# Editing a minibinder against 4-oxalocrotonate tautomerase

The target was 4-oxalocrotonate tautomerase from Betaproteobacteria.

Target sequence: MPHVVIHYFQAELSAAALERVQQSLVQLLQQELSCPAGAVSIDLQPVAPAQWPQQVYQPLIVPRMAALLRRPDYRY

Starting binder: DREREREIIFYFILRRIVIKIFMIGGEIVGVHAYADDDDDDDDDDDRYYAYFLALEEEEGKRRIYIDLAFEDKNGNIFFILIEITIF

Backbone model:
Amino acid sequence: MPHVVIHYFQAELSAAALERVQQSLVQLLQQELSCPAGAVSIDLQPVAPAQWPQQVYQPLIVPRMAALLRRPDYRY
Amino acid sequence: DREREREIIFYFILRRIVIKIFMIGGEIVGVHAYADDDDDDDDDDDRYYAYFLALEEEEGKRRIYIDLAFEDKNGNIFFILIEITIF
Repeated sequence: MPHVVIHYFQAELSAAALERVQQSLVQLLQQELSCPAGAVSIDLQPVAPAQWPQQVYQPLIVPRMAALLRRPDYRY
Repeated sequence: DREREREIIFYFILRRIVIKIFMIGGEIVGVHAYADDDDDDDDDDDRYYAYFLALEEEEGKRRIYIDLAFEDKNGNIFFILIEITIF
């Protein structure tokens, strides 16, 4: 069952815009992953730019920098 | 086995985010992710974007981490980390 967490630089987004993003992601993941809509959970976590190092970069990104990075062989 | 490509496309902060998943024999062998403007006129270059991809498997679940960076028309830089957990 897919669970998606999106950490993003806090921006001036209306509550309606955030709701539309969540609904679009659920619909997209349901179609692309062939799962029931109730199986998808999405968590949008706005992060103030000043807090990005402590809340995202250090705990989530840095530990995985040492992991093998996978990327396509091609460039666009 | 042929390489097959699946695309996941959605919109976030007025950006079209494309996630391309490459599979051989049902196994994920690569992921490419980027964000661009939804403007067709190309007067707004695809801004700088970088990604970091990590695939983890833990207790029967898989996690994909995608780190994106892009710049809007005003020079503001946005960071997005997408974490997908699949059971």

All structures and binding effects described here were computed and would need confirming by experiment.

## 1. Y65F/F79N

Y65F/F79N appeared inconsequential for predicted binding, so the starting design remained the parent sequence, the best design so far. Removing the hydroxyl of binder Tyr65 cost a hydrogen bond to target Arg64, although the ring still rested against it. In the binder's fourth strand, Asn79 kept the contacts of Phe79 with target Phe9 and Trp52, including a backbone hydrogen bond to Phe9 that needed no particular side chain.

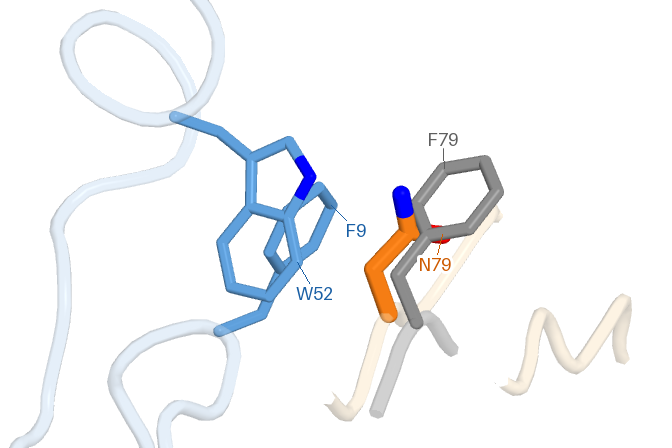
Binder edit F79N beside target Phe9 and Trp52, with the old side chain gray, the new one orange and target residues blue. Dashes in these pictures mark polar contacts in a single prediction; only those that persist from model to model count as bonds in the text.

## 2. I28L

I28L was predicted to be neutral for binding and was not kept. Neither isoleucine nor leucine at this position in the binder's first helix touched the target consistently, and the two are alike in size and hydrophobicity.

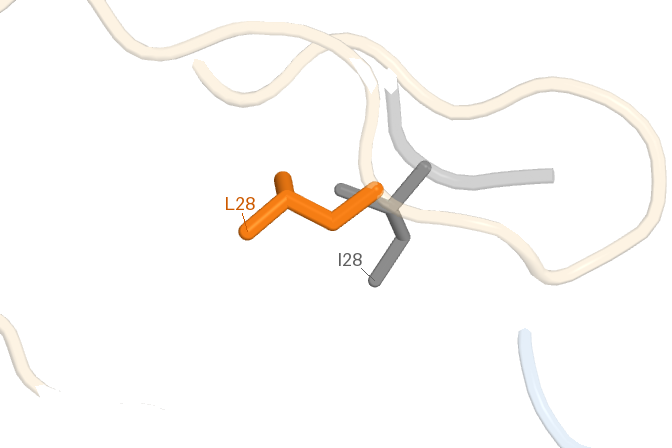
I28L, with the old binder laid onto the new pose.

## 3. F10M/D46V

Against the target, F10M/D46V made for an essentially unchanged binder in the model, and the parent sequence stood. Binder Phe10, in the first helix, had leaned on target Leu25, whereas Met10 found no lasting partner. Loop position 46 had none before or after. The binder shifted and its Phe12 left target Tyr8, so these early helix contacts seemed dispensable.

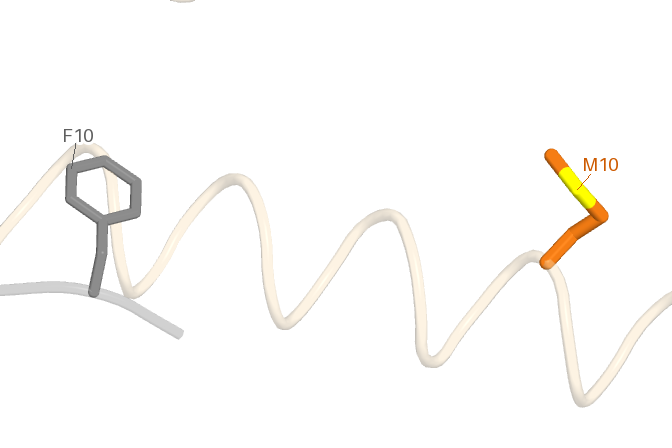
F10M, with the old binder superimposed on the new pose.

## 4. G25F/F79N

The G25F/F79N variant was predicted to leave the binder better able to bind the target, and it became the parent sequence. Binder Gly25 had offered no side chain, but Phe25 reached from the first helix to target Ile6 and Val21. Binder Asn79 again preserved the strand contacts. The pose moved, bringing binder Ile13 against target Glu32 and binder Arg16 into a salt bridge with that glutamate.

Phenylalanine can bury hydrophobic surface and suits a helix better than glycine. Since F79N had already appeared in a neutral pair, G25F was the likelier contributor, though it was never tested alone.

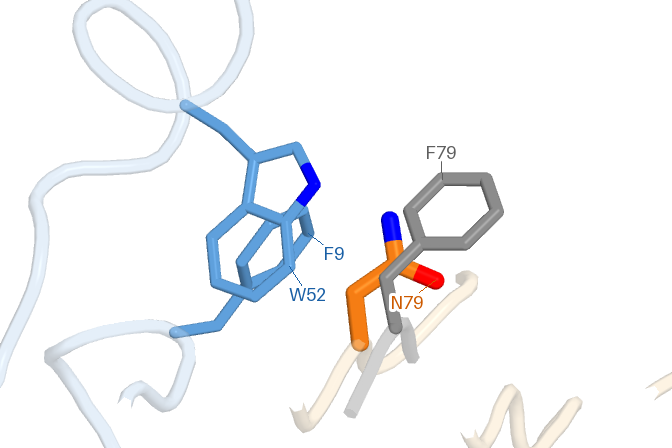
F79N beside target Phe9 and Trp52.

## 5. I24Y/I80E

The computed consequence of I24Y/I80E for complex formation was a loss, and the pair was dropped. Binder Ile24 had fitted against Val21 and Ser24 of a target helix. The larger Tyr24 kept the valine contact but exchanged the serine for target Arg20, to which it hydrogen-bonded. In the fourth strand, binder Glu80 still lay against target Tyr8, now placing a charge where isoleucine had been. Partly burying that charge may have been costly, but either edit could have been responsible.

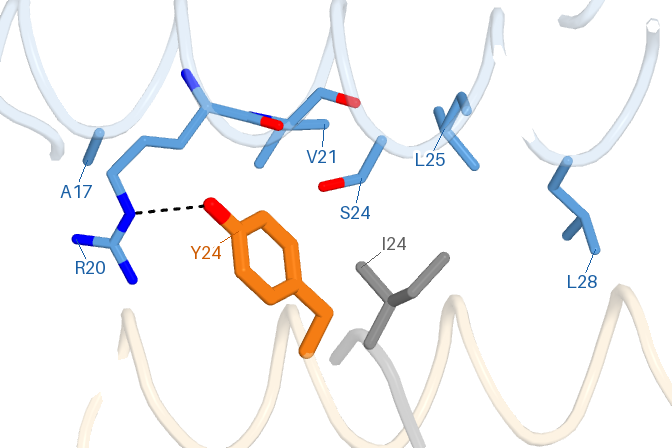
I24Y among target Ala17, Arg20, Val21, Ser24, Leu25 and Leu28.

## 6. L81F

Modeling suggested that, upon L81F, the binder retained its affinity, and the edit was not adopted. Binder Leu81, in the fourth strand, paired its backbone with target His7 and nestled among His7, Trp52, Val56, Leu60 and Ile61. Phe81 did the same. This largely hydrophobic pocket apparently accepted either side chain without rewarding extra bulk.

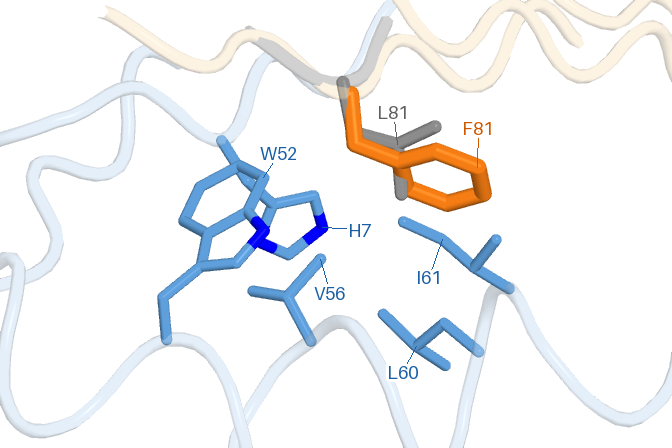
L81F among target His7, Trp52, Val56, Leu60 and Ile61.

## 7. Y65F/L81F

Y65F/L81F appeared to matter little for predicted binding, leaving the parent sequence in place. Binder Phe81 occupied the same pocket, while Phe65, in the third strand, again touched target Arg64 without a hydrogen bond. Two neutral pairs had now lacked that bond, suggesting it was worth little, perhaps because water could take the hydroxyl's place.

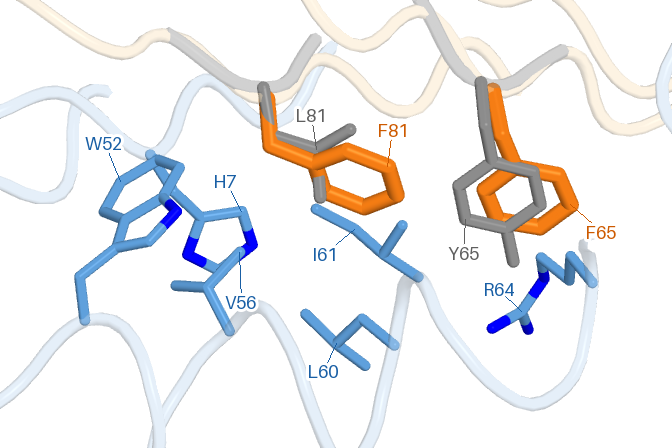
L81F and Y65F with target His7, Trp52, Val56, Leu60, Ile61 and Arg64.

## 8. Y48V/F87Y

Y48V/F87Y was computed to be neutral for binding and was set aside. Binder loop position 48 made no persistent contact with either side chain. At the binder's C-terminus, Phe87 had rested on target Met1, which Tyr87 only grazed. This contact between chain ends, which are often mobile, probably contributed little.

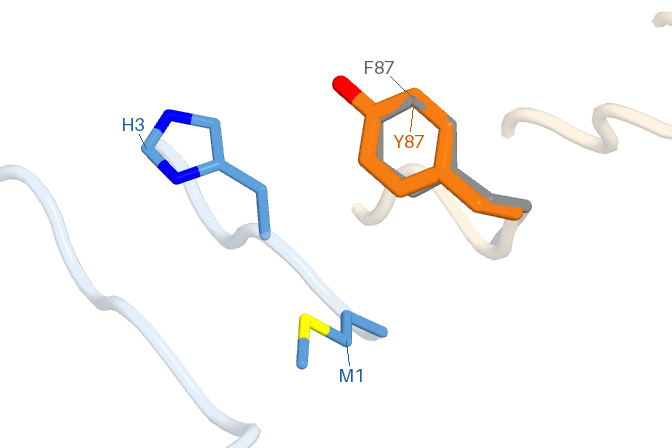
F87Y near target Met1 and His3.

## 9. L14A/K20I

Against the target, L14A/K20I made for a better predicted binder, and both helix edits entered the parent sequence. Binder Lys20 had touched target Leu28 and formed a salt bridge with Glu32, whereas Ile20 settled against target Ser24, Leu25 and Leu28. Binder position 14 had no stable contact either way. As the pose shifted, binder Tyr11, Phe12 and Ile13 gained target Leu69, Glu32 and Leu33, respectively, and binder Arg16 lost its own salt bridge.

The design thus improved while giving up two salt bridges. A plausible reading was that this leucine-rich target helix preferred a hydrophobic partner, although an indirect effect of L14A could not be excluded.

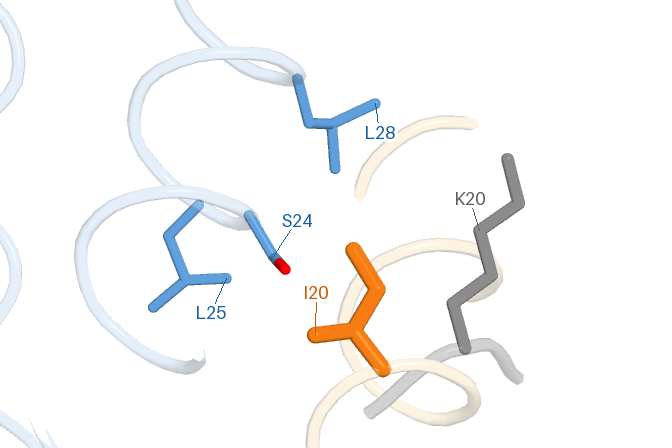
K20I beside target Ser24, Leu25 and Leu28, with the old binder laid onto the new pose.

## 10. I80D

The I80D variant was expected to leave the binder less able to bind the target, so it was rejected. Binder Asp80 still touched target Tyr8, as Ile80 had, but nearby binder Phe78 lost target Tyr8 and Ala11. Aspartate is short, charged and poorly suited to strands, so it probably covered the aromatic ring less well and unsettled its neighbors.

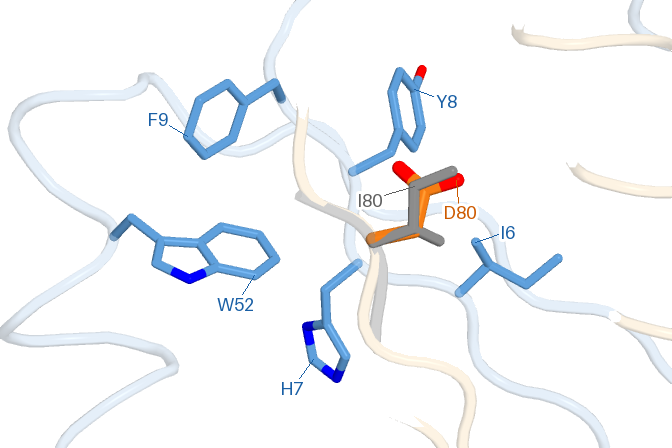
I80D with target Ile6, His7, Tyr8, Phe9 and Trp52.

## 11. R16L/N79I

For R16L/N79I, the modeled effect on complex formation was a loss, and neither edit was kept. Binder Leu16 touched target Leu28 just as Arg16 had. Binder Ile79 retained the strand contacts and added target Tyr74, while binder Ile20 slipped off target Leu25. These small changes did not clearly explain the result, but adding hydrophobic residues was evidently no guarantee of improvement.

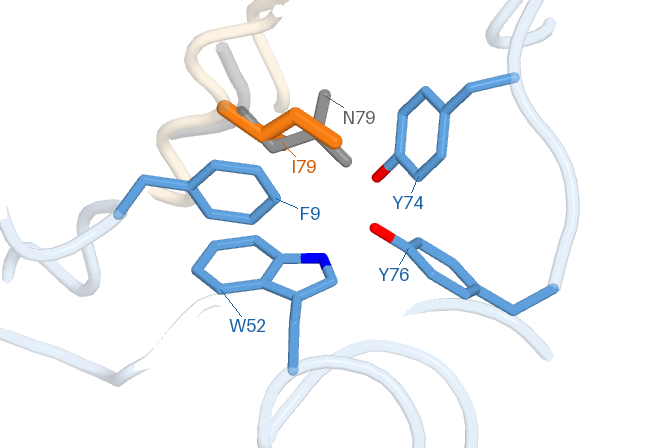
N79I with target Phe9, Trp52, Tyr74 and Tyr76.

## 12. I28Y

Modeling suggested that the binder kept about the same affinity upon I28Y, and the parent sequence stayed. Binder Ile28, without a partner in trial 2, by now reached target Leu13 and Ala17. Tyr28 held only the leucine, while binder Phe25 picked up target Val21, perhaps offsetting the lost contact.

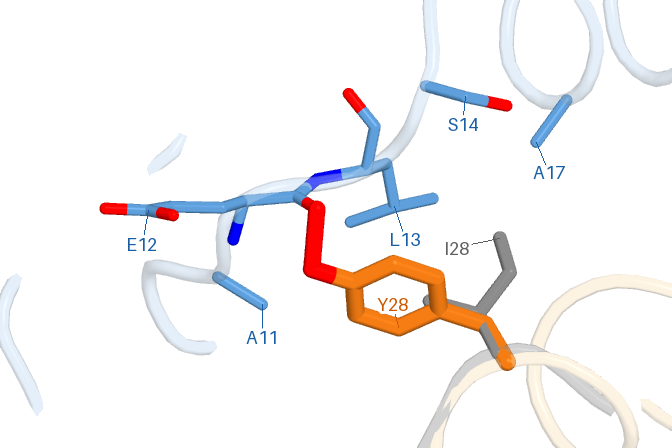
I28Y near target Ala11, Glu12, Leu13, Ser14 and Ala17.

## 13. I80R

I80R appeared severely detrimental to predicted binding and was discarded. Binder Ile80 had sat against target Tyr8, but with arginine the binder could not be placed reliably, so no new contacts could be read. Glutamate, aspartate and arginine here had all accompanied worse designs, the last two as single edits. Because both signs of charge fared badly, the site most likely needed a nonpolar side chain.

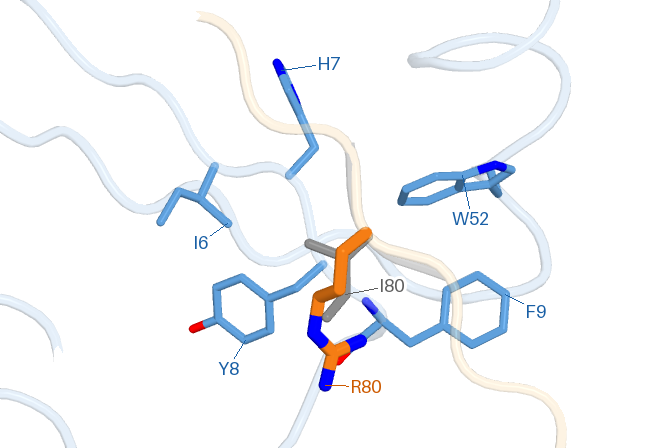
I80R with target Ile6, His7, Tyr8, Phe9 and Trp52.

## 14. F25L/L53F

F25L/L53F was predicted to be unfavorable for binding and was not carried forward. Binder Phe25 now lay against target Tyr8 and Leu13, and leucine there traded the tyrosine for target Val21. In the first strand, binder Leu53 had only brushed target Leu68, whereas Phe53 made a backbone hydrogen bond to target Leu69. Elsewhere, binder Ile13 and Ile20 lost target Leu33 and Leu25, and one salt bridge replaced another. Losing the contact between aromatic rings may have mattered, but the edits were not separated.

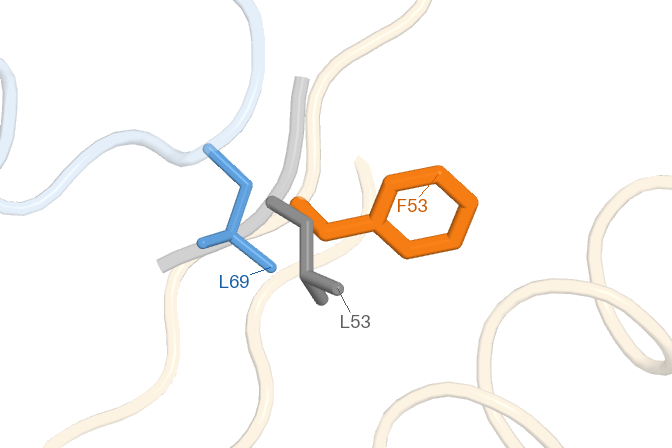
L53F beside target Leu69.

## 15. I77P

Against the target, I77P made for a better binder by prediction, and it joined the parent sequence. Like Ile77, binder Pro77 only skimmed target Phe9 from the early part of the fourth strand, so local contacts did not explain the gain. Farther away, binder Ile21 gained target Ile6 and Leu25, and binder Leu53 gained target Arg64, while binder Tyr11, Tyr51 and Ile82 lost contacts. Proline restricts the backbone and may have subtly changed how the binder was seated.

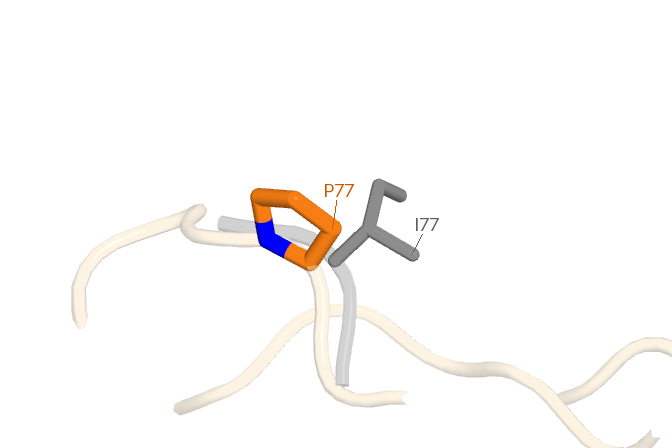
I77P in the binder.

## 16. D45P

The D45P variant was predicted to leave the binder about as able to bind as before, and it was not retained. Neither Asp45 nor Pro45 steadily engaged the target, so any stiffening of this binder loop seemingly had little bearing on the interface.

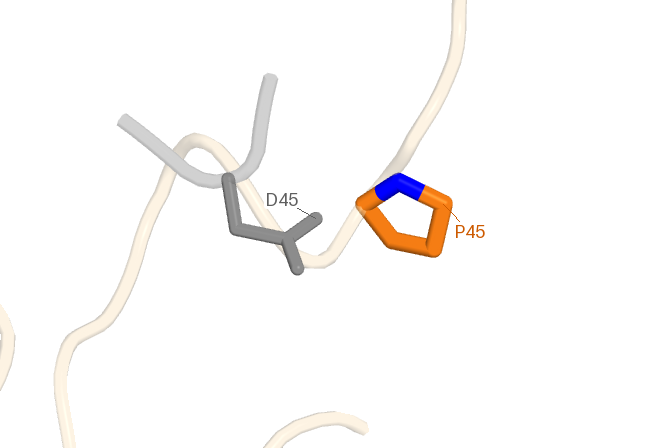
D45P, with the old binder overlaid on the new pose.

## 17. I9F

I9F made no appreciable difference to computed complex formation, and the parent sequence was kept. Binder Ile9, in the first helix, had lacked a regular partner, whereas Phe9 reached target Glu32. A charged glutamate offers a ring little hydrophobic surface, which might explain why the new contact brought no benefit.

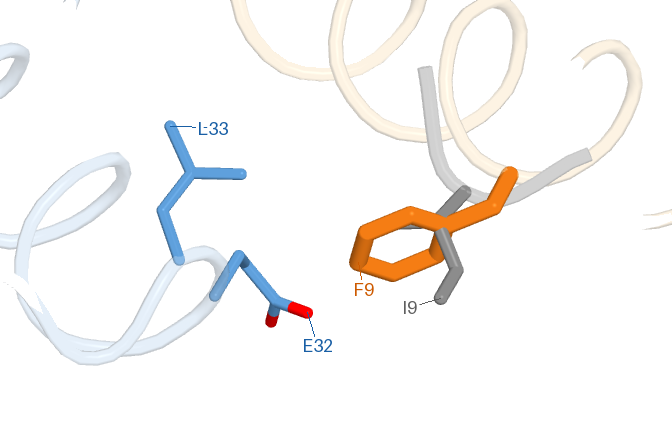
I9F near target Glu32 and Leu33.

## What this target wants from a binder

The best design came from trial 15 and carried L14A/K20I/G25F/I77P/F79N. It was predicted to be a far better binder than the starting design, with a confidently modeled interface.

Final binder: DREREREIIFYFIARRIVIIIFMIFGEIVGVHAYADDDDDDDDDDDRYYAYFLALEEEEGKRRIYIDLAFEDKNGNPFNILIEITIF

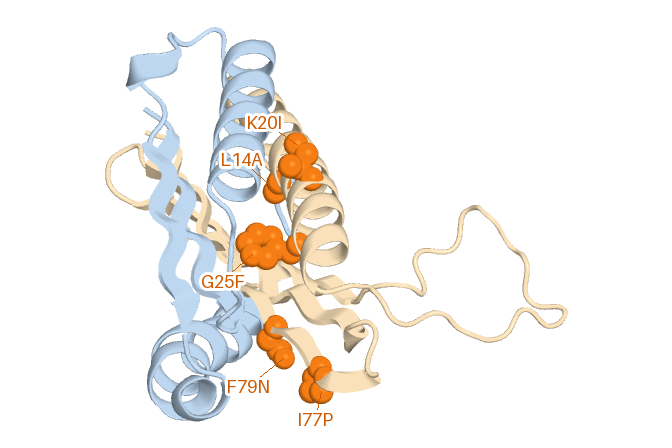
The whole final complex, with the target pale blue, the binder pale orange and side chains that differ from the start as orange spheres.

The predictions favored a binder strand paired with the target's strand, through backbone hydrogen bonds from binder positions 79, 81, 83 and 85 to target Phe9, His7, Val5 and His3. Along the binder strand, they favored proline at 77 and nonpolar isoleucine at 80, against target Tyr8. Asparagine sufficed at 79, and either leucine or phenylalanine at 81 suited the pocket around target Trp52.

They also favored a hydrophobic face on the binder's first helix. In the best design, Ile13, Ile17, Ile20, Ile21, Ile24 and Ile28 lined the target stretch from Ala17 to Leu33, and aromatic binder Phe25 met target Tyr8 and Leu13. Salt bridges to target Glu32 and the hydrogen bond from binder Tyr65 to target Arg64 seemed expendable.

Above all, the predictions argued against a charge at binder position 80. They also disfavored the pairs F25L/L53F and R16L/N79I, and showed no gain from the loop edits tried.